# Substitutions in a minibinder against an ABM domain-containing protein

The target was an ABM domain-containing protein from Pseudomonadota.

Target sequence: MDDFYVLAVLYAKPGREAELREKLRAVVEPSRCDAGNLRYELFEQKDDPRRFVFVEHWENPAAQEAHHTQSEHIRRFQEDGSDAVERVELFYRMTLVS

Starting binder sequence: SMSREEKRRRGLELLERLAARYRELRAAGEEDYSSPEVREAFAELSRILGENPEAINELENSPIFEFYYNVFASRVKKLE

Modelled complex:
């Protein structure tokens, strides 16, 4: 089995933190229902509330790719929610070490 | 200053250039999408769309490139 983890960090436009939080929160439960999802969690950085972190775990890379390219909730976020995003700070594809 | 039609036309041209460059880099097995030409194309798209052209920081991998490409493509489409 190809265990596959993702760490993704988005940074909100100033003054739009609450808007981005709610729009990102809306993708969490639908993403947990995507085929192959094992974990999908959203965090806000304590020291900087503009910074939002996703921690994801997928059965394999193909499941994550399908989620990212084919899911309606992701498409809707890109179209309607992404306006509150200033930038993507990082996107790591990771394997568990211990 | 550009009209909405001019912005849409230029935006589509920049997106086509980015898509062609993406295909070249993927075919070559490259993982870094942060070349000056890619950055300048995204910066010009940002200016056309009223976004901060200096906001894009990391373009180190295909998921980040794809995010910006898809977001800008959606916004350019809405200029009509």
């Amino acid at each position: 089995m190809d265990d596959f983890y993702v760490l993704a960090v988005l940074y909100a436009k100033p003054g739009r933190e609450a808007e981005l939080r709610e729009k990102l929160r809306a993708v969490v439960e639908p993403s947990r229902c995507d085929a192959g999802n094992l974990r999908y969690e959203l965090f806000e950085q304590k020291d900087d509330p503009r910074r939002f972190v996703f921690v994801e775990h997928w059965e394999n890379p193909a499941a994550q790719e399908a989620h990212h390219t084919q899911s309606e909730h992701i498409r809707r976020f890109q179209e309607d929610g992404s306006d509150a995003v200033e930038r993507v700070e990082l996107f790591y594809r990771m394997t568990l070490v211990s | 200053s550009m009209s909405r039609e001019e912005k849409r036309r230029r935006g589509l041209e920049l997106l086509e250039r980015l898509a062609a460059r993406y295909r070249e880099l993927r075919a070559a097995g490259e993982e870094d999408y942060s070349s000056p030409e890619v950055r300048e194309a995204f910066a010009e798209l940002s200016r056309i769309l009223g976004e901060n052209p200096e906001a894009i920081n990391e373009l180190e991998n295909s998921p980040i490139f794809e995010f910006y490409y898809n977001v800008f493509a959606s916004r350019v489409k809405k200029l009509e």

All structures and binding effects are computed predictions, presumably plausible but never measured.

## The binder's third helix and the loop before it

Design 1 introduced Asn70Ile + Val71His + Arg75His into the starting binder, the initial running best. Asn70 had grazed target Gln78, while Val71 rested against target Ser82 and Arg75 hydrogen-bonded to it. The predicted effect was strongly negative. No reliable pose emerged, perhaps because both contacts with that serine were disturbed.

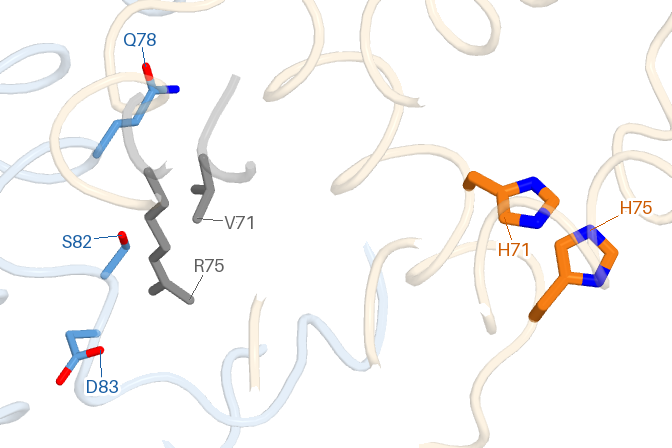
Arg75His and Val71His overlaid on the earlier pose near target Gln78, Ser82 and Asp83, with old side chains gray, new ones orange and target residues blue. Throughout, dashed lines are the polar contacts of just the one model drawn; only those that persist from model to model count as bonds in the text.

Design 2 combined Asn61Leu + Phe67Met + Tyr68Phe. Asn61 and Tyr68 had hydrogen-bonded to the target backbone at Phe91 and Val88, respectively, and Phe67 lay against target Val85 and Val88. It was predicted to bind far worse, with no dependable pose. Leucine and phenylalanine side chains cannot form those bonds, which may have contributed.

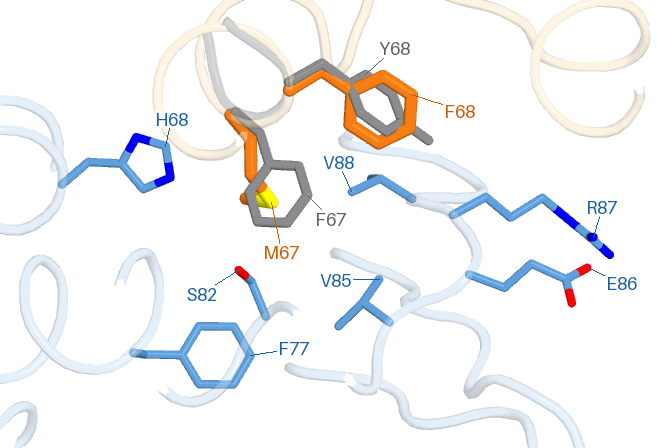
Phe67Met and Tyr68Phe overlaid on the earlier pose near target Val85 and Val88.

In design 3, Asn61Ile + Pro63Ile + Asn70Leu replaced both asparagines and the proline that sat against target Phe91 and Arg93. It was far inferior by the score, and its placement was uncertain. Losing Asn61's bond to the target strand was again a possible cause.

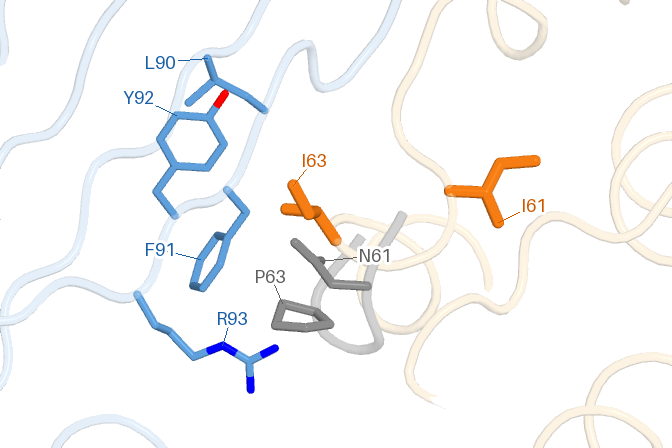
Pro63Ile and Asn61Ile overlaid on the earlier pose near target Phe91 and Arg93.

Design 4, Ser62Glu + Phe67Met + Asn70Ser, changed the ring on the target valines and residues that only brushed target Arg93 and Gln78. Predicted binding was much worse, without a settled pose. Flexible methionine may replace a flat ring poorly, although it was not tested alone.

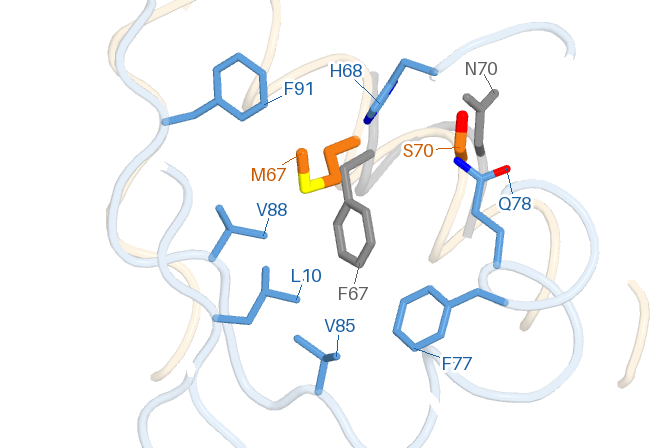
Phe67Met and Asn70Ser near target Gln78, Val85 and Val88.

Design 5 carried Glu31Leu + Tyr68Phe + Val71Ser. Glu31 had no lasting contact, whereas Tyr68 bonded to target Val88 and Val71 touched target Ser82. The predicted effect was strongly negative, leaving the pose unresolved. As in design 2, the missing tyrosine hydroxyl was a plausible contributor.

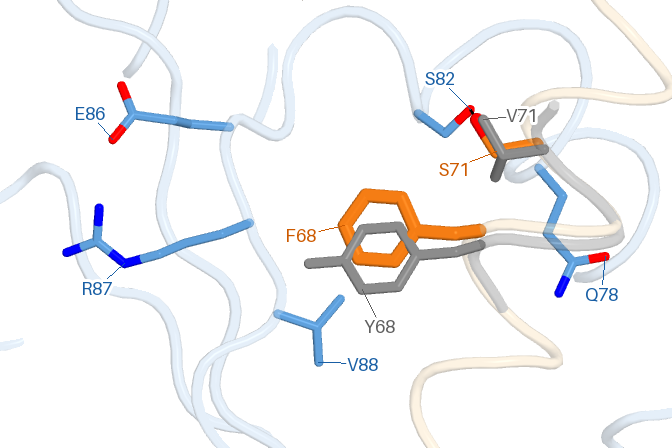
Tyr68Phe and Val71Ser near target Ser82 and Val88.

Design 6, Glu58Asn + Pro63Tyr + Phe67Trp, altered a loop residue grazing target Val88 and Glu89 and enlarged the residues on target Phe91 and Val85. The predicted effect was neutral. Asn58 hydrogen-bonded to the backbone of target Glu89, Tyr63 kept proline's partners, and Trp67 reached target Ser82 as well as both valines. Larger rings apparently fitted here.

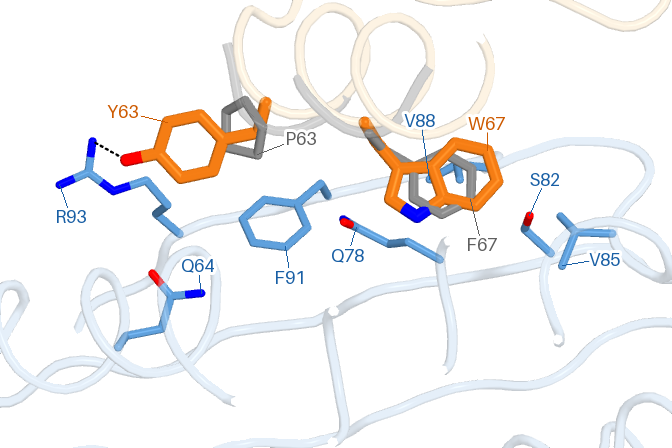
Phe67Trp and Pro63Tyr near target Val85, Val88, Phe91 and Arg93.

Design 7, Glu58Tyr + Asn61Ser, changed the same glancing loop residue and shortened the side chain bonded to target Phe91. It was predicted to bind far worse and could not be placed reliably. Serine may be too short for that bond, though the bulky tyrosine could also be responsible.

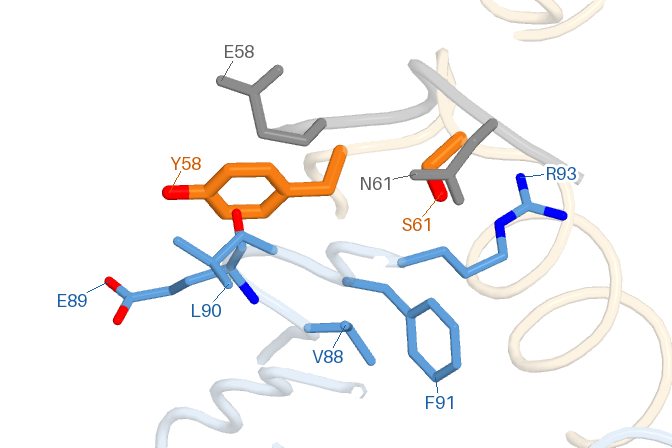
Glu58Tyr and Asn61Ser overlaid on the earlier pose near target Glu89 and Phe91.

## The charged rim and the valine patch

In design 8, Pro63Asp + Phe67Tyr replaced the proline on target Phe91 and Arg93 and the ring on the target valines. It was comparable by the score and was not kept. Asp63 formed a salt bridge with target Arg93, while Tyr67 retained target Val88 but not Val85. Gains and losses may have balanced.

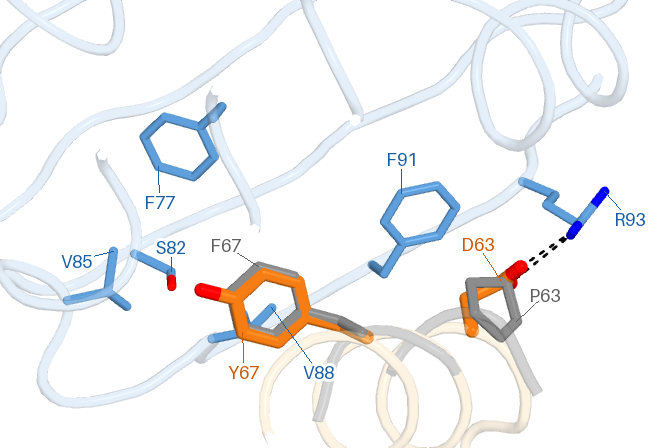
Phe67Tyr and Pro63Asp near target Val88, Phe91 and Arg93.

Design 9 introduced Ser62Gln + Lys78Arg. Ser62 had skimmed target Arg93, and Lys78 had engaged target Asp80 and the backbone of target Glu79. Predicted binding was essentially unchanged. Gln62 made no steady contact, Arg78 paired with target Asp83, and binder Glu31 with target Arg93. These salt bridges may be largely interchangeable.

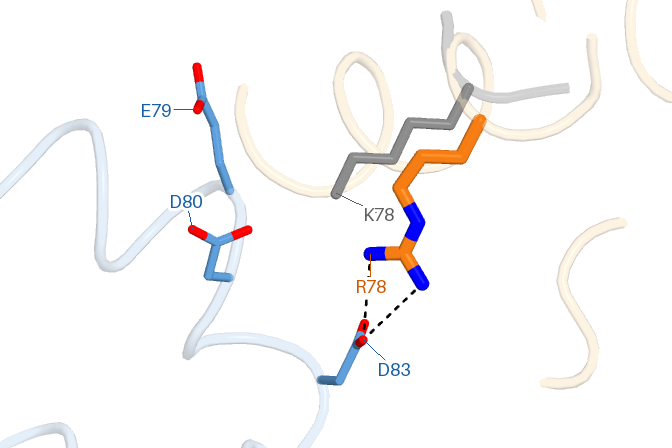
Lys78Arg near target Glu79, Asp80 and Asp83.

Design 10, Glu60Ile + Ser62Ala, replaced residues in marginal contact with target Tyr92 and Arg93. It roughly matched the running best, which stayed unchanged. Neither new residue held a contact. Elsewhere, binder Arg26, Asn57 and Glu66 gained polar contacts, perhaps offsetting the loss of Ile64's packing on target Val88 and Lys78's salt bridge.

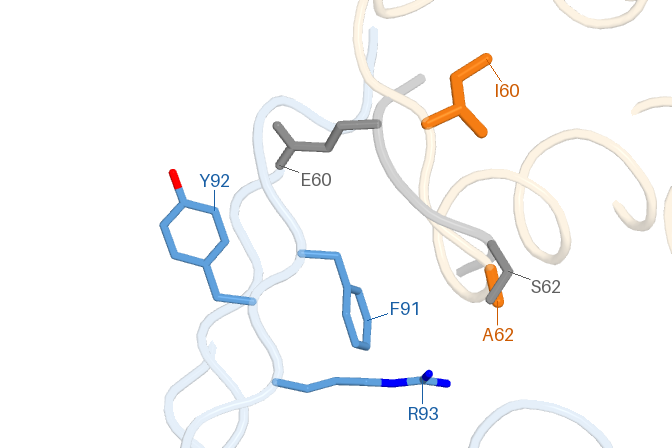
Ser62Ala and Glu60Ile near target Phe91, Tyr92 and Arg93.

Design 11 combined Glu51Trp + Pro63Asn + Phe67Val. Glu51 had formed a salt bridge with target Lys13, near the like-charged target Asp83, and the other two covered the target strands. The predicted effect was strongly negative, with no trustworthy pose. Losing either the charge pair or the packing could explain it.

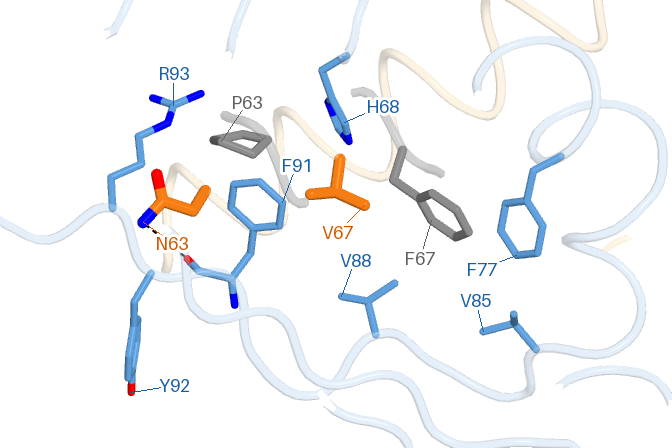
Phe67Val and Pro63Asn near target Val85, Val88 and Phe91.

Design 12, Glu31Tyr + Glu51Trp + Phe67Leu, changed a noncontacting residue along with the partners of target Lys13 and the valines. It was far inferior by the score and lacked a clear pose. Hydrophobicity alone may not suffice at binder position 67, but the lost salt bridge confounded that reading.

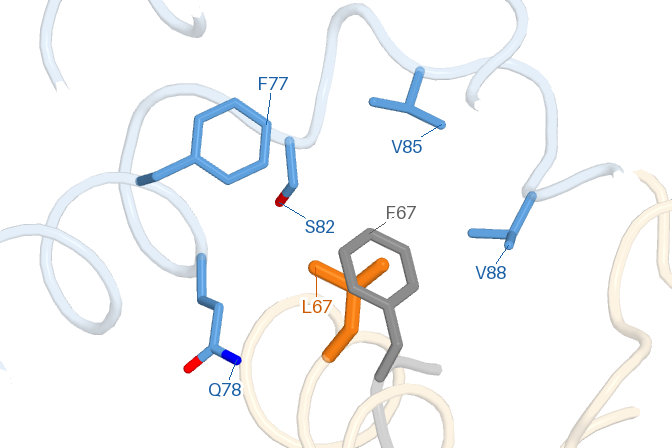
Phe67Leu near target Phe77, Val85 and Val88.

## The target's Gln78–Glu79 helix and the neighboring strand

Design 13 carried Asn57Pro + Pro63Asp + Ser74Lys. Asn57 had grazed target Arg87, Pro63 covered target Phe91 and Arg93, and Ser74 touched target Glu79. It was predicted to bind much worse. Without a reliable pose, the contacts offered no explanation.

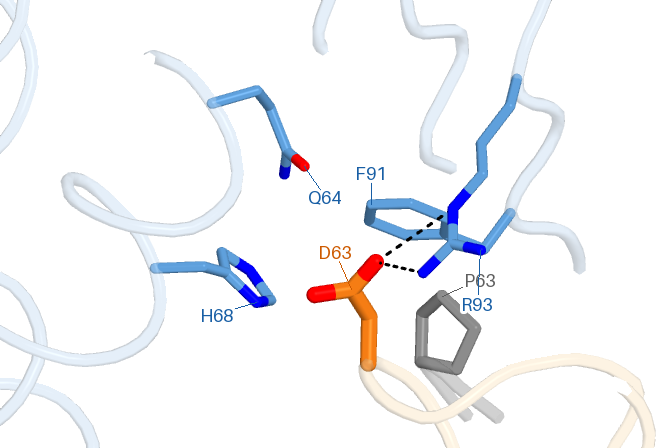
Pro63Asp near target His68, Phe91 and Arg93.

Design 14 carried Ser62Ala + Phe67Tyr + Glu80Gln. Ser62 had brushed target Arg93, Phe67 covered the target valines, and Glu80 had no stable partner. The predicted effect was positive, and this became the running best. Tyr67 lay against target Gln78 and Val88, while Ala62 and Gln80 held no contacts. A ring with a polar tip may suit that mixed surface, but Phe67Tyr and Ser62Ala had each appeared in neutral designs, so credit remained unassigned.

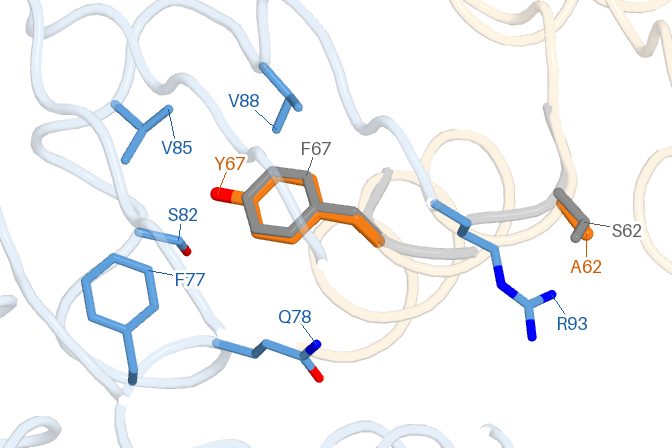
Phe67Tyr and Ser62Ala near target Gln78, Val88 and Arg93.

Design 15 added Leu49Phe + Glu60Ile + Ser74Leu. Of the old residues, only Ser74 reached the target, now lightly at Glu79. The design was superior by the score and was carried forward. Leu74 leaned on target Gln78 and Glu79, plausibly covering their aliphatic stems, while Phe49 and Ile60 had no steady partners. Binder Arg26 paired with target Glu65, Asn57 bonded to the target backbone, and Pro63's backbone bonded to target His68. Binder Arg75 lost its bond to the target backbone, and Lys78 its salt bridge. No single cause was isolated.

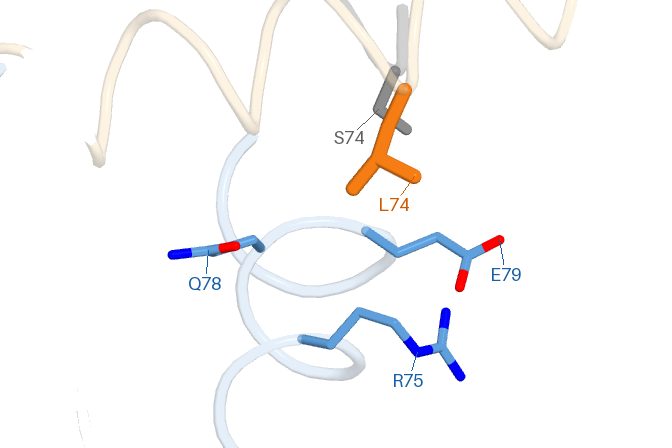
Ser74Leu near target Arg75, Gln78 and Glu79.

Design 16 introduced Asn57Pro + Leu74Phe. Asn57 had hydrogen-bonded to the target backbone at Val88 and Glu89, and Leu74 touched target Gln78 and Glu79. Predicted to bind better, it became the running best. Pro57 only grazed target Val88, Phe74 rested on target Glu79, and binder Tyr68 gained packing against target Val88. Proline may have stiffened the loop usefully in this background, unlike in design 13, or the larger ring may have supplied the gain.

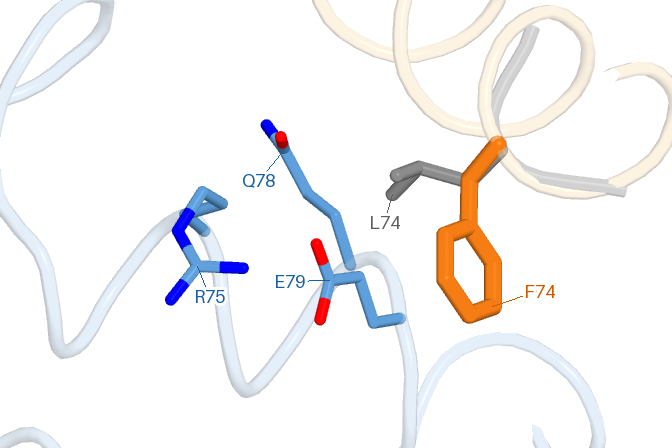
Leu74Phe near target Arg75, Gln78 and Glu79.

## Around target His68 and Phe91

Design 17 combined Pro63Leu + Glu66Gln + Val71Leu. Pro63 had nestled against target His68, Phe91 and Arg93, Glu66 touched target His68 near the like-charged Glu65, and Val71 met target Gln78 and Ser82. The predicted effect was strongly negative, and no dependable pose remained. Crowding by the leucines may have outweighed any relief of repulsion.

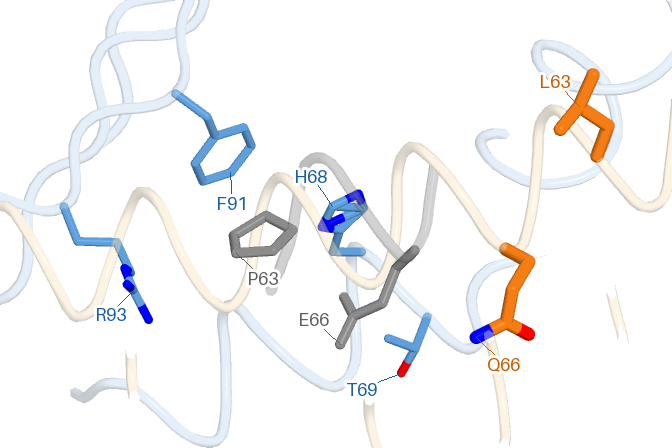
Pro63Leu and Glu66Gln overlaid on the earlier pose near target His68 and Phe91.

In design 18, Pro63His + Arg75His replaced that proline and the arginine hydrogen-bonded to target Ser82. It was far inferior by the score. His63 kept target His68 and Phe91 but lost Arg93, His75 made no lasting contact, and binder Val71 left target Gln78. Histidine probably lacked arginine's reach, though either substitution could have mattered.

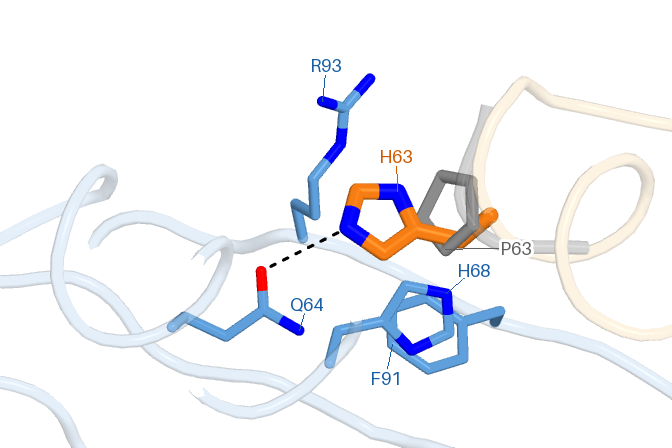
Pro63His near target His68, Phe91 and Arg93.

Design 19 carried Ala19Arg + Pro63Asp + Phe74Lys, changing a noncontacting alanine, the proline against target His68 and the ring on target Glu79. It was predicted to bind worse. Arg19 found no partner, Asp63 paired with target Arg93 but lost His68, and Lys74 lay along target Arg75, Gln78 and Glu79, hydrogen-bonding to Gln78. These gains apparently did not repay the losses, which included binder Arg26's salt bridge and some packing by binder Ile64 and Tyr67.

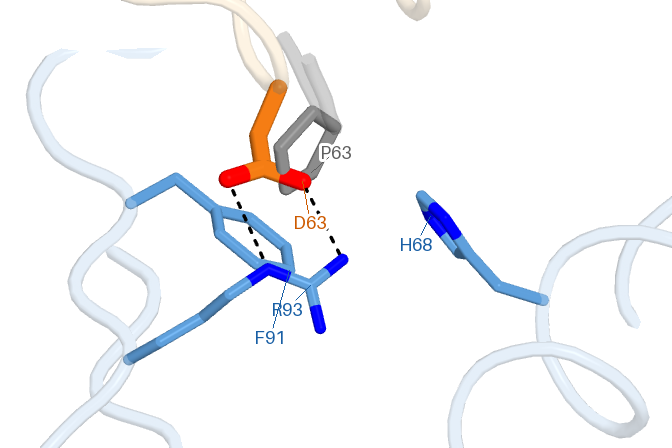
Pro63Asp near target His68, Phe91 and Arg93.

## The whole interface

Design 16 was the best overall and was predicted to bind far better than the start. It carried Leu49Phe + Asn57Pro + Glu60Ile + Ser62Ala + Phe67Tyr + Ser74Phe + Glu80Gln, and its interface was modelled with confidence.

Final binder sequence: SMSREEKRRRGLELLERLAARYRELRAAGEEDYSSPEVREAFAELSRIFGENPEAIPELINAPIFEYYYNVFAFRVKKLQ

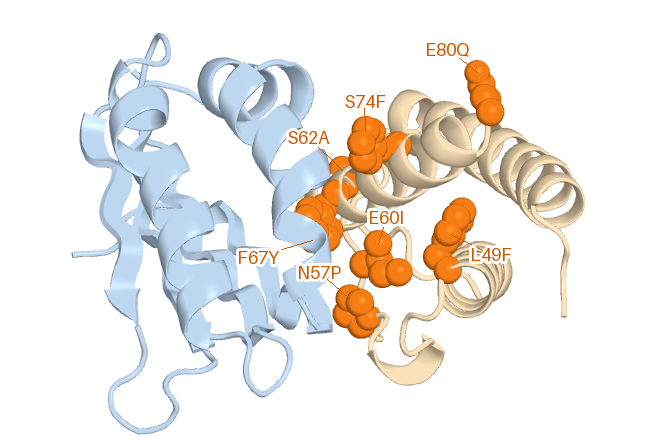
The final complex, with the target pale blue, the binder pale orange and side chains that differ from the start as orange spheres.

The predictions favor a binder that hydrogen-bonds to the target backbone at Phe91 and Val88 through Asn61 and Tyr68, and covers the adjoining surface with Pro63, Ile64 and an aromatic residue at position 67. Against the target's Gln78, Glu79 and Ser82, they favor compact Val71, a large hydrophobic side chain at 74 and the long hydrogen-bond donor Arg75. Binder Arg26, Glu31 and Glu51 complement target Glu65, Arg93 and Lys13, respectively.

They disfavor nonaromatic residues at binder position 67, removal of the Asn61 amide or Tyr68 hydroxyl, replacement of Val71, tryptophan at 51, lysine at 74 and histidine at 75. Because substitutions always came in combinations, each preference is an inference.